# Mutating an antibody Fv against a Bacillota lipoyl-binding domain-containing protein

The target is a lipoyl-binding domain-containing protein from Bacillota (residues unprefixed): MEKKLLMPKLRPEMEKAVLCAWLKEVGDEIKSGEPVYEIETDKVVTQVESSYDGVLKSKLYEEGDTVDVLLPVALVEEKQEAV

The starting Fv, numbered sequentially along its heavy (H:) and light (L:) chains, is: VH: EVQLQQSGAELVKPGASVKLSCKASGYTFTDYLIHWVKQRPGRGLEWIGRINGNGRYIKYNLKFKSKATLTVDKPSSTAYMQLSSLTSEDSAVYYCARKEYGYRASFAYWGQGTTLTVSS VL: QAVVTQESALTTSPGETVTLTCRSSTGAVTEDNYRNWVQEKPRHLFTGLIGGTSNRAPGVPARFSGSLIGNKAALTITGAQTEDEAIYFCALRFGYPYVFGGGTKLTVL

Modelled complex:
């Protein structure tokens, strides 16, 4: 099942952040709680963790792109046997 | 209106260095990546590298990593590419282009190109 | 090193549908891969056209569309017009670098 990792809204006033690094490659296995990418706001770098077990299917932005909060940044193919 | 205006033609000797410029207007320079592309007749286009308007997130094609150096000047909204140790293989038209946000997005806006001639 | 291959030349007529293709020596092109089309008109006038299937650059006419055909990226012009006569470059990326094809010269007679 396809799941989305979003640009997190870390503070009420946050409107966007820069995707500054990918920590996984397309095809890599991901466990829940594992960092997938890093974002930057006001010179503070934060790792974004997956909420899902699965495989990184797609990267929707490049390093250096500015992304509005709550937009999808990555697609994860969640394992179907997690019932 | 988004515009990328590149510096004028250059005639240089082998072994020298040259610094090409790309002045951006009509958008917030620090929000976007600028890419550099080389065009030689019969050889198509070659991607050189990219840099964002803050001078960060620099990536080079390994073929050009020892040839090209990318920088920016934020106050003037200008991207630069320095080419070193010039040879006749460096004679080409060089473009800057702004890539739109998103992994799959296009190189929508291009500069007019700068012709570099390396001649002894 | 990857090689990106395009048709060297194609000829069409106004109102016809034409499809340009682009393939990589290193593997099949899929929905998850970077693929982009760029138009070059005379005097080095470059314009981005389309990324992926539906990411059309601002001002690009709707007659331009992207797709996948087998293992290849495709650019389709539905109802070609005389001003579409140009050179079309494909850019692919599986990682880095971006790799451009040699370009397809489209003639519209």
């Amino acid at each position: 099942m396809e799941k989305k990792l979003l640009m997190p809204k870390l503070r009420p006033e946050m409107e966007k952040a820069v995707l500054c690094a990918w920590l996984k490659e397309v095809g890599d296995e991901i466990k829940s709680g594992e960092p997938v990418y890093e974002i930057e706001t006001d010179k503070v770098v934060t790792q974004v963790e997956s909420s899902y077990d699965g495989v990184l299917k797609s990267k929707l932005y490049e390093e250096g792109d500015t992304v509005d909060v709550l937009l999808p940044v990555a697609l994860v193919e969640e394992k179907q046997e997690a019932v | 209106e988004v515009q990328l205006q590149q510096s004028g033609a250059e005639l240089v000797k082998p072994g020298a260095s040259v610094k090409l410029s790309c002045k951006a207007s009509g958008y917030t320079f620090t929000d976007y990546l600028i890419h550099w592309v080389k065009q030689r007749p019969g050889r198509g286009l070659e991607w050189i590298g990219r840099i964002n308007g803050n001078g960060r997130y620099i990536k080079y094609n390994l073929k050009f990593k020892s040839k090209a150096t990318l920088t920016v000047d934020k106050p003037s909204s200008t991207a630069y590419m320095q080419l070193s140790s010039l040879t006749s293989e460096d004679s080409a038209v060089y473009y800057c282009a702004r890539k739109e946000y998103g992994y799959r997005a296009s190189f929508a806006y291009w500069g007019q190109g700068t012709t570099l001639t390396v001649s002894s | 090193q990857a090689v990106v291959t395009q048709e060297s030349a194609l000829t069409t007529s106004p109102g016809e549908t034409v499809t340009l293709t682009c393939r990589s020596s290193t593997g099949a092109v899929t929905e998850d891969n970077y693929r982009n089309w760029v138009q070059e008109k005379p005097r080095h006038l470059f314009t981005g056209l389309i990324g992926g299937t539906s990411n059309r650059a601002p001002g690009v006419p709707a007659r331009f569309s992207g797709s996948l055909i087998g293992n290849k990226a495709a650019l389709t012009i539905t109802g070609a017009q005389t001003e579409d006569e140009a050179i079309y470059f494909c850019a692919l990326r599986f990682g880095y670098p971006y790799v451009f094809g040699g370009g397809t010269k489209l003639t519209v007679l």

All structures and binding outcomes here come from computation, with none measured experimentally.

## L:Y96→E and L:Y98→H

This mutant ranks about level with the starting design, which remains the best design so far. Both positions lie in CDR-L3, near the target's E62. L:Y98 hydrogen-bonds to that glutamate, whereas histidine only grazes it, and L:E96 brings a like charge close by. H:R50 gains a salt bridge to E62, which may offset these costs.

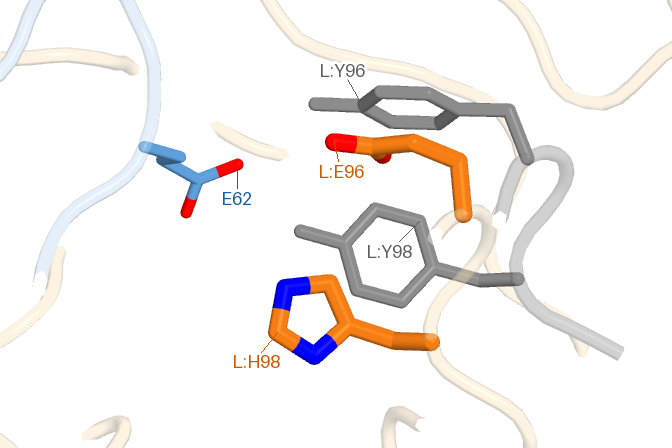
L:Y96→E and L:Y98→H beside E62, with old side chains gray, new ones orange and target residues blue. Here and below, any dashes link polar atoms that lie close in one sampled model; the description keeps to bonds found in a majority of the models.

## H:Y57→Q and L:D32→L

The pair ranks lower and is dropped. H:Y57, in CDR-H2, rests against V18, C20 and G64 and hydrogen-bonds to E40, while L:D32, in CDR-L1, only brushes K57. The mutant cannot be placed reliably on the target. Losing a ring that covers a largely nonpolar patch is the likelier cause, though neither mutation is tested alone.

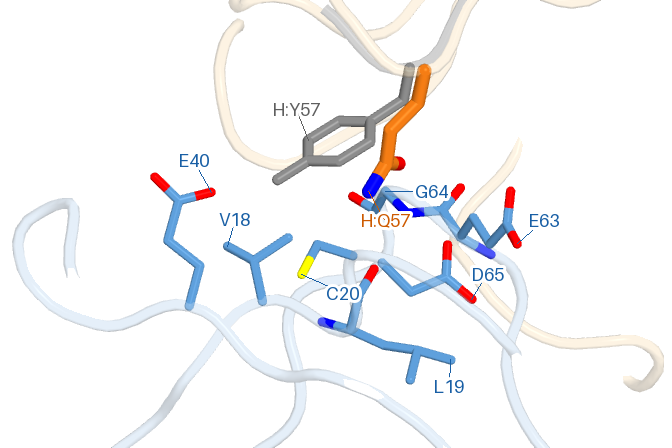
H:Y57→Q overlaid on the earlier pose, near V18, C20, E40 and G64.

## H:Y57→W and L:Y96→H

This combination underperforms in silico and is discarded. Its binding mode is uncertain, so new contacts cannot be read. Tryptophan keeps an aromatic face but may be too bulky for the patch, while the CDR-L3 mutation replaces a residue that hardly reaches E62.

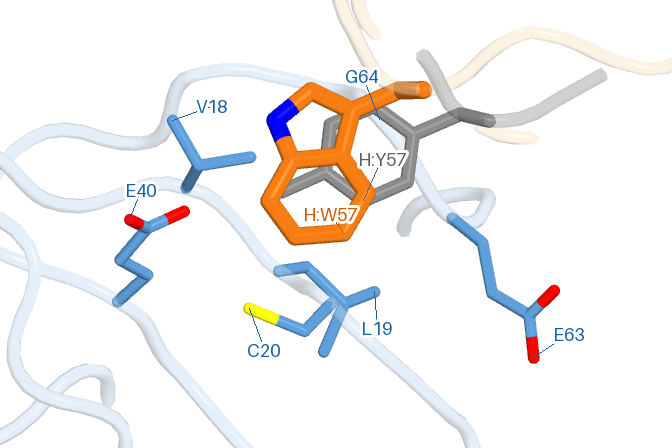
H:Y57→W with V18, C20, E40 and G64.

## H:Y57→L and L:Y96→F

Ranking lower, this mutant also leaves the starting design in place. No dependable pose emerges. Since L:Y96→F merely removes a peripheral hydroxyl, suspicion falls on the leucine, which is hydrophobic but lacks tyrosine's flat ring and reach.

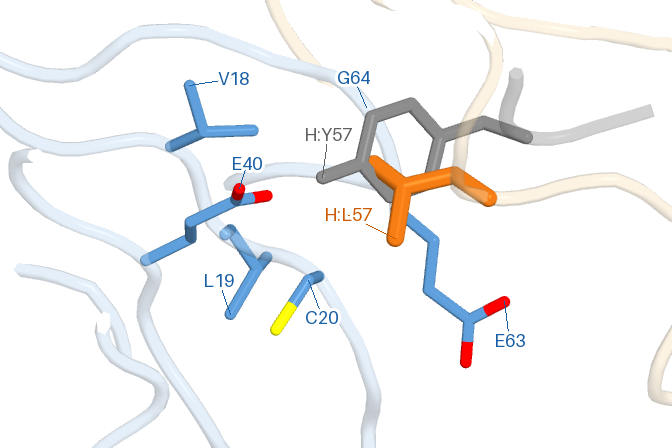
H:Y57→L with V18, C20, E40 and G64.

## H:R56→K and L:R93→K

The ranking is essentially unchanged, and neither lysine is kept. Like the arginines they replace, H:K56 in CDR-H2 forms a salt bridge with E40 and L:K93 in CDR-L3 with E62. Positive charge appears to matter more here than the group that carries it.

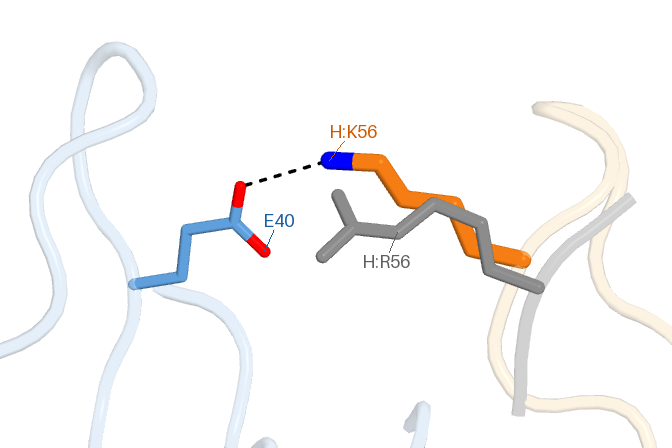
H:R56→K beside E40.

## H:R50→G and L:D32→Y

These mutations rank lower and are set aside. H:R50, in CDR-H2, hydrogen-bonds to the backbone of E63 in the target's acidic loop. Glycine gives up both that donor and its charge, while tyrosine adds bulk near K57. With the mutant's pose unresolved, either could be responsible.

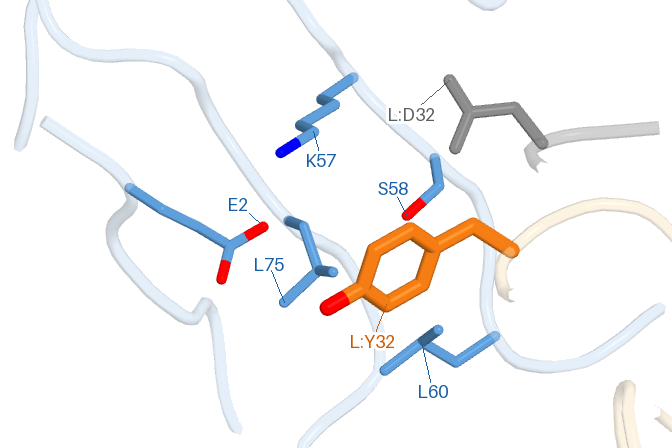
L:D32→Y near K57, S58 and L60.

## H:K99→E and H:Y103→D

This CDR-H3 mutant underperforms in silico and is not retained. H:K99 forms a salt bridge with E62, and H:Y103 lies along K59 to E62, pairing its backbone with that of L60. The mutant has no trustworthy pose, plausibly because it presents carboxylates to an already acidic surface.

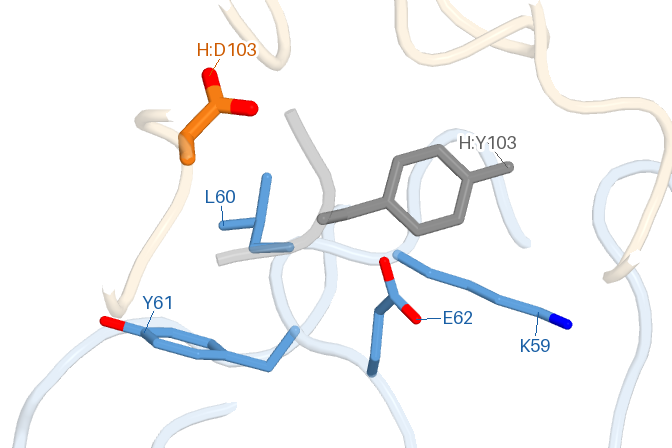
H:Y103→D overlaid on the earlier pose, beside K59, L60, Y61 and E62.

## H:D31→S and H:G102→H

The starting design stays ahead, as this mutant ranks lower. H:D31, in CDR-H1, sits loosely by K16 and T66, and H:G102, in CDR-H3, makes a backbone hydrogen bond to D65. How the mutant docks is unclear. Histidine may crowd the close approach that glycine allows, although the serine could also contribute.

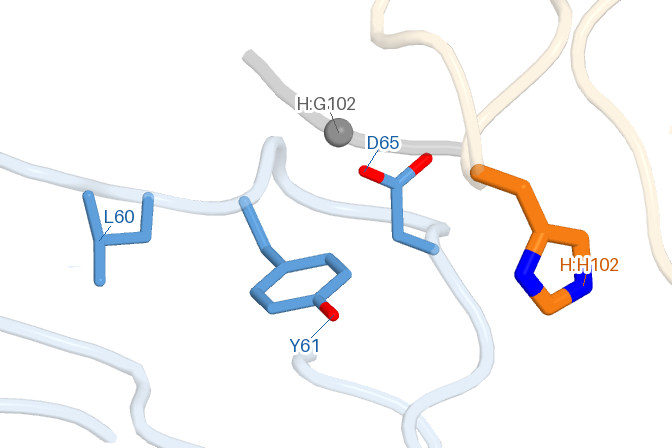
H:G102→H overlaid on the earlier pose, near L60, Y61 and D65.

## H:Y57→F and H:Y101→K

This mutant ranks far higher and becomes the best design so far. H:F57 gives up the hydrogen bond to E40 but still covers V18, C20 and G64, and now meets E63. In CDR-H3, H:K101 preserves tyrosine's packing against Y61 and T66 and adds a hydrogen bond to the T66 backbone. Its positive charge probably also suits the acidic surroundings, but this comparison cannot divide the credit.

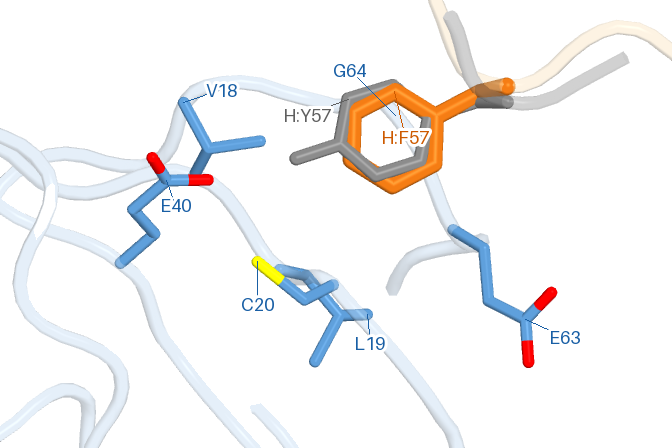
H:Y57→F with V18, C20, E40, E63 and G64.

## H:F57→Y and H:K99→D

The result ranks lower, so H:F57 and H:K99 stay. Tyrosine recovers its bond to E40, but aspartate replaces the E62 salt bridge with a like charge near D65, and H:G102 loses its bond to D65. Repulsion is the most plausible explanation.

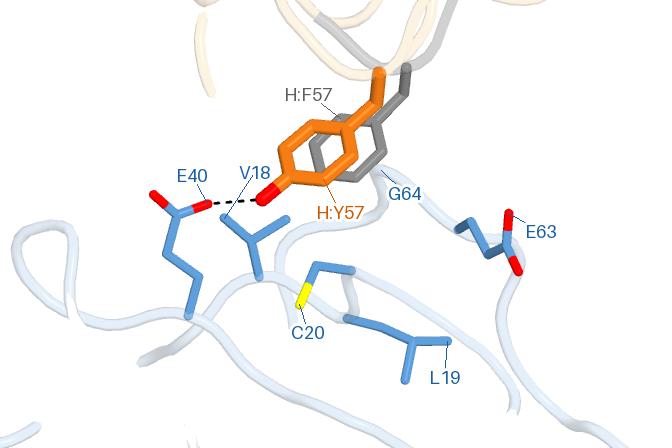
H:F57→Y with V18, C20, E40 and G64.

## H:R50→H and H:Y103→L

Together these outperform the best design so far in silico, and both are carried forward. H:L103 keeps tyrosine's packing along K59 to E62 and the backbone bond to L60, so a ring seems unnecessary there. H:H50 loses the bond to E63 and only skims E62, and H:K99 loses its salt bridge. The contacts do not explain the gain.

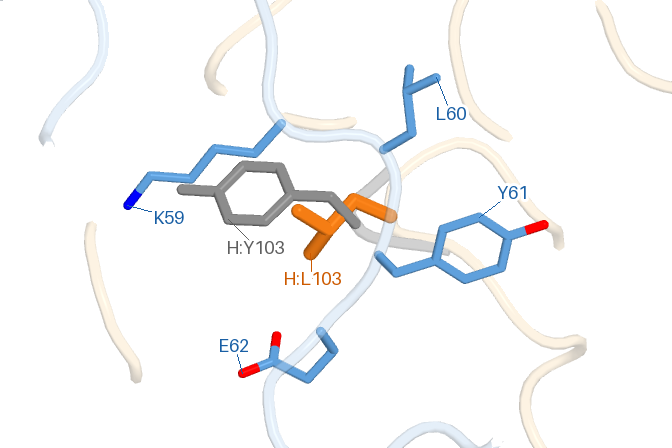
H:Y103→L against K59, L60, Y61 and E62.

## H:H50→R and H:F57→Y

Restoring these starting residues ranks higher still, giving a new best design so far. H:R50 regains the E63 backbone bond and forms a salt bridge with E62, while H:Y57 retains the ring's packing and bonds to E40 again. These gains presumably outweigh the loss of a backbone bond between H:D31 and T66. With both positions reverted, the advance over the start rests on H:K101 and H:L103.

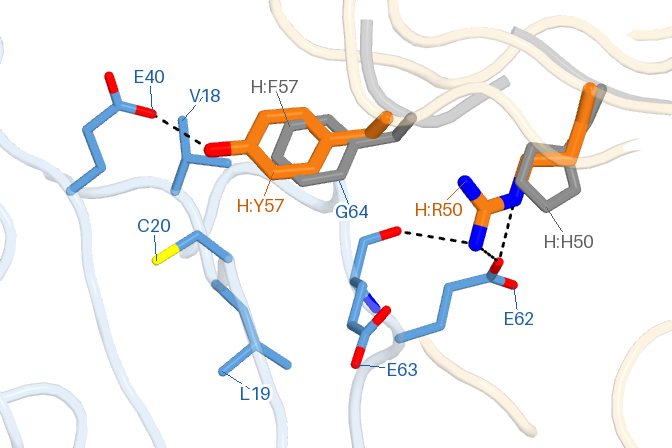
H:H50→R and H:F57→Y with V18, C20, E40, E62, E63 and G64.

## H:D31→E and H:K99→R

This mutant ranks lower and is dropped. H:E31 keeps the salt bridge that aspartate now makes with K16 and adds a backbone bond to T66. H:K99 only grazes E62, whereas arginine pairs with D65. These apparently favorable contacts leave the decline unexplained.

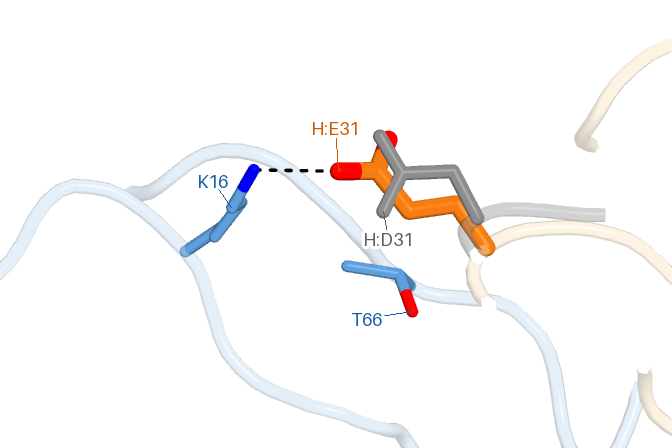
H:D31→E beside K16 and T66.

## H:K99→R and H:L103→N

Here the mutant ranks far lower, and neither mutation is kept. H:R99 forms a salt bridge with E62. H:N103 hydrogen-bonds to the backbones of K59 and Y61 and keeps the L60 pairing, but no longer packs against K59. Burying more polar groups may cost more than their bonds repay.

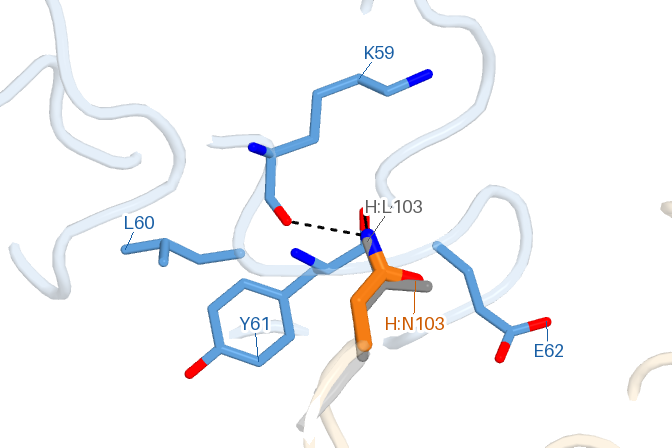
H:L103→N beside K59, L60, Y61 and E62.

## H:K99→R and L:Y96→H

The pair underperforms in silico, leaving the best design so far unchanged. Arginine bridges E62 and D65, while L:H96 loses tyrosine's faint contact with E63. Elsewhere, H:R104 meets L60 and L:Y34 bonds to the K59 backbone. Added contacts again fail to account for the ranking.

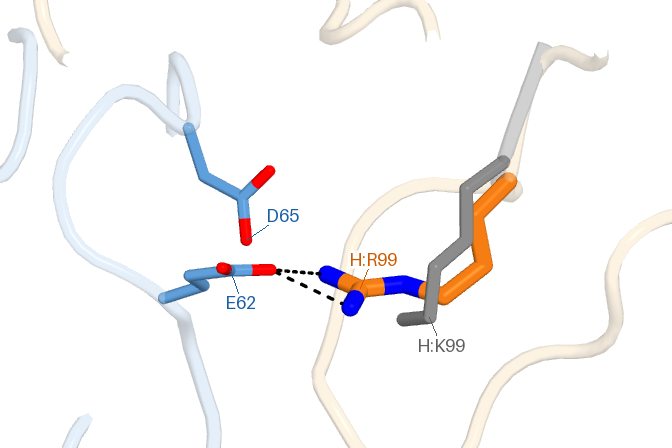
H:K99→R with E62 and D65.

## H:Y57→F and H:K99→R

This combination ranks lower and is discarded. Phenylalanine keeps the packing but forfeits the E40 bond. H:R99 engages E62 and D65, while H:R50 loses its hold on the E63 backbone. H:K99→R recurs in these lower-ranking mutants, suggesting that the larger cation fits poorly despite its salt bridges.

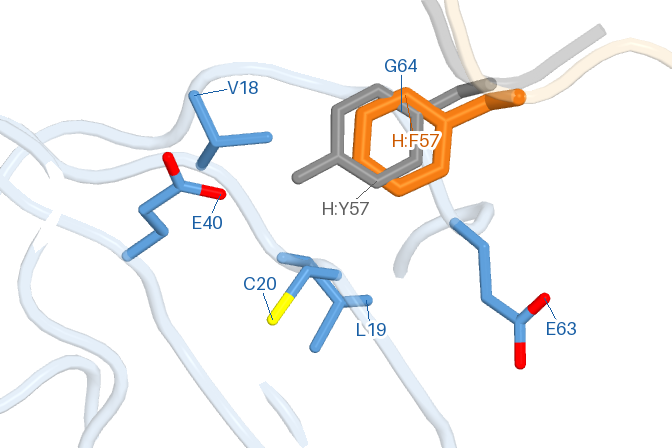
H:Y57→F near V18, C20, E40, E63 and G64.

## H:Y57→F and H:L103→N

This mutant ranks about the same and does not displace the best design so far. The bonds from H:Y57 to E40 and H:R50 to E63 disappear. Asparagine trades leucine's packing for hydrogen bonds to the K59 and Y61 backbones, and L:Y96 bonds to E62. Each mutation underperforms alongside H:K99→R, so their tolerance here further implicates the arginine.

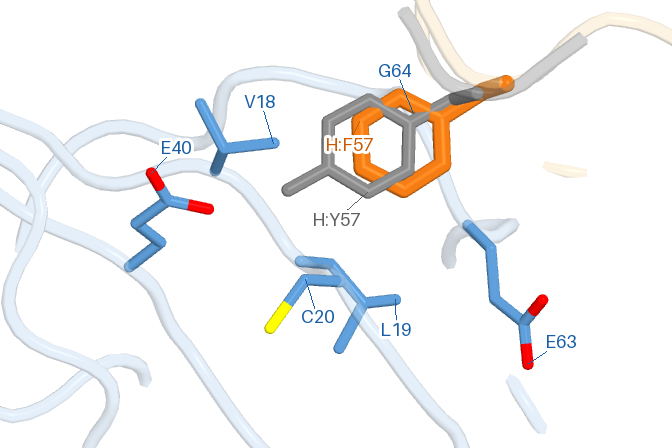
H:Y57→F shown with V18, C20, E40, E63 and G64.

## The final design

The overall best design carries H:Y101→K and H:Y103→L, ranks far higher than the start and has a confidently predicted interface. Its sequence is: VH: EVQLQQSGAELVKPGASVKLSCKASGYTFTDYLIHWVKQRPGRGLEWIGRINGNGRYIKYNLKFKSKATLTVDKPSSTAYMQLSSLTSEDSAVYYCARKEKGLRASFAYWGQGTTLTVSS VL: QAVVTQESALTTSPGETVTLTCRSSTGAVTEDNYRNWVQEKPRHLFTGLIGGTSNRAPGVPARFSGSLIGNKAALTITGAQTEDEAIYFCALRFGYPYVFGGGTKLTVL

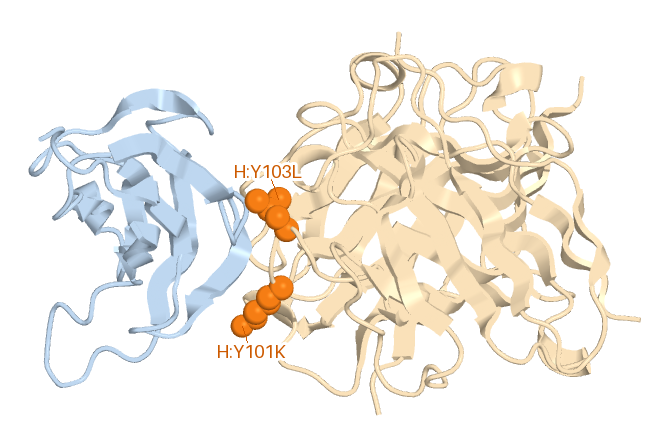
The final complex, with the target pale blue, the binder pale orange and side chains that differ from the start as orange spheres.

## What the predictions favor

The modelled interface centers on the acidic stretch from K59 to T66, and the predictions favor meeting it with positive charge and backbone hydrogen bonds. H:R50 and L:R93 pair with E62, H:N52 bonds to G64, and H:R104 to S58. Nearby, H:R56 pairs with E40 and H:D31 with K16. Lysine appears acceptable in place of H:R56 and L:R93.

In CDR-H3, the favored arrangement is H:K101 reaching the T66 backbone, a small H:G102 beside D65, and H:L103 lying along K59 to E62, where tyrosine and, in one setting, asparagine are also tolerated. The V18, C20 and G64 patch prefers tyrosine or phenylalanine at H:57.

The predictions disfavor glutamine, leucine or tryptophan at H:57, glycine at H:50, histidine at H:102, aspartate at H:103, and acids or arginine in place of H:K99. Each of these inferences rests on paired mutations, and the arginine mutants show that extra salt bridges need not improve predicted binding.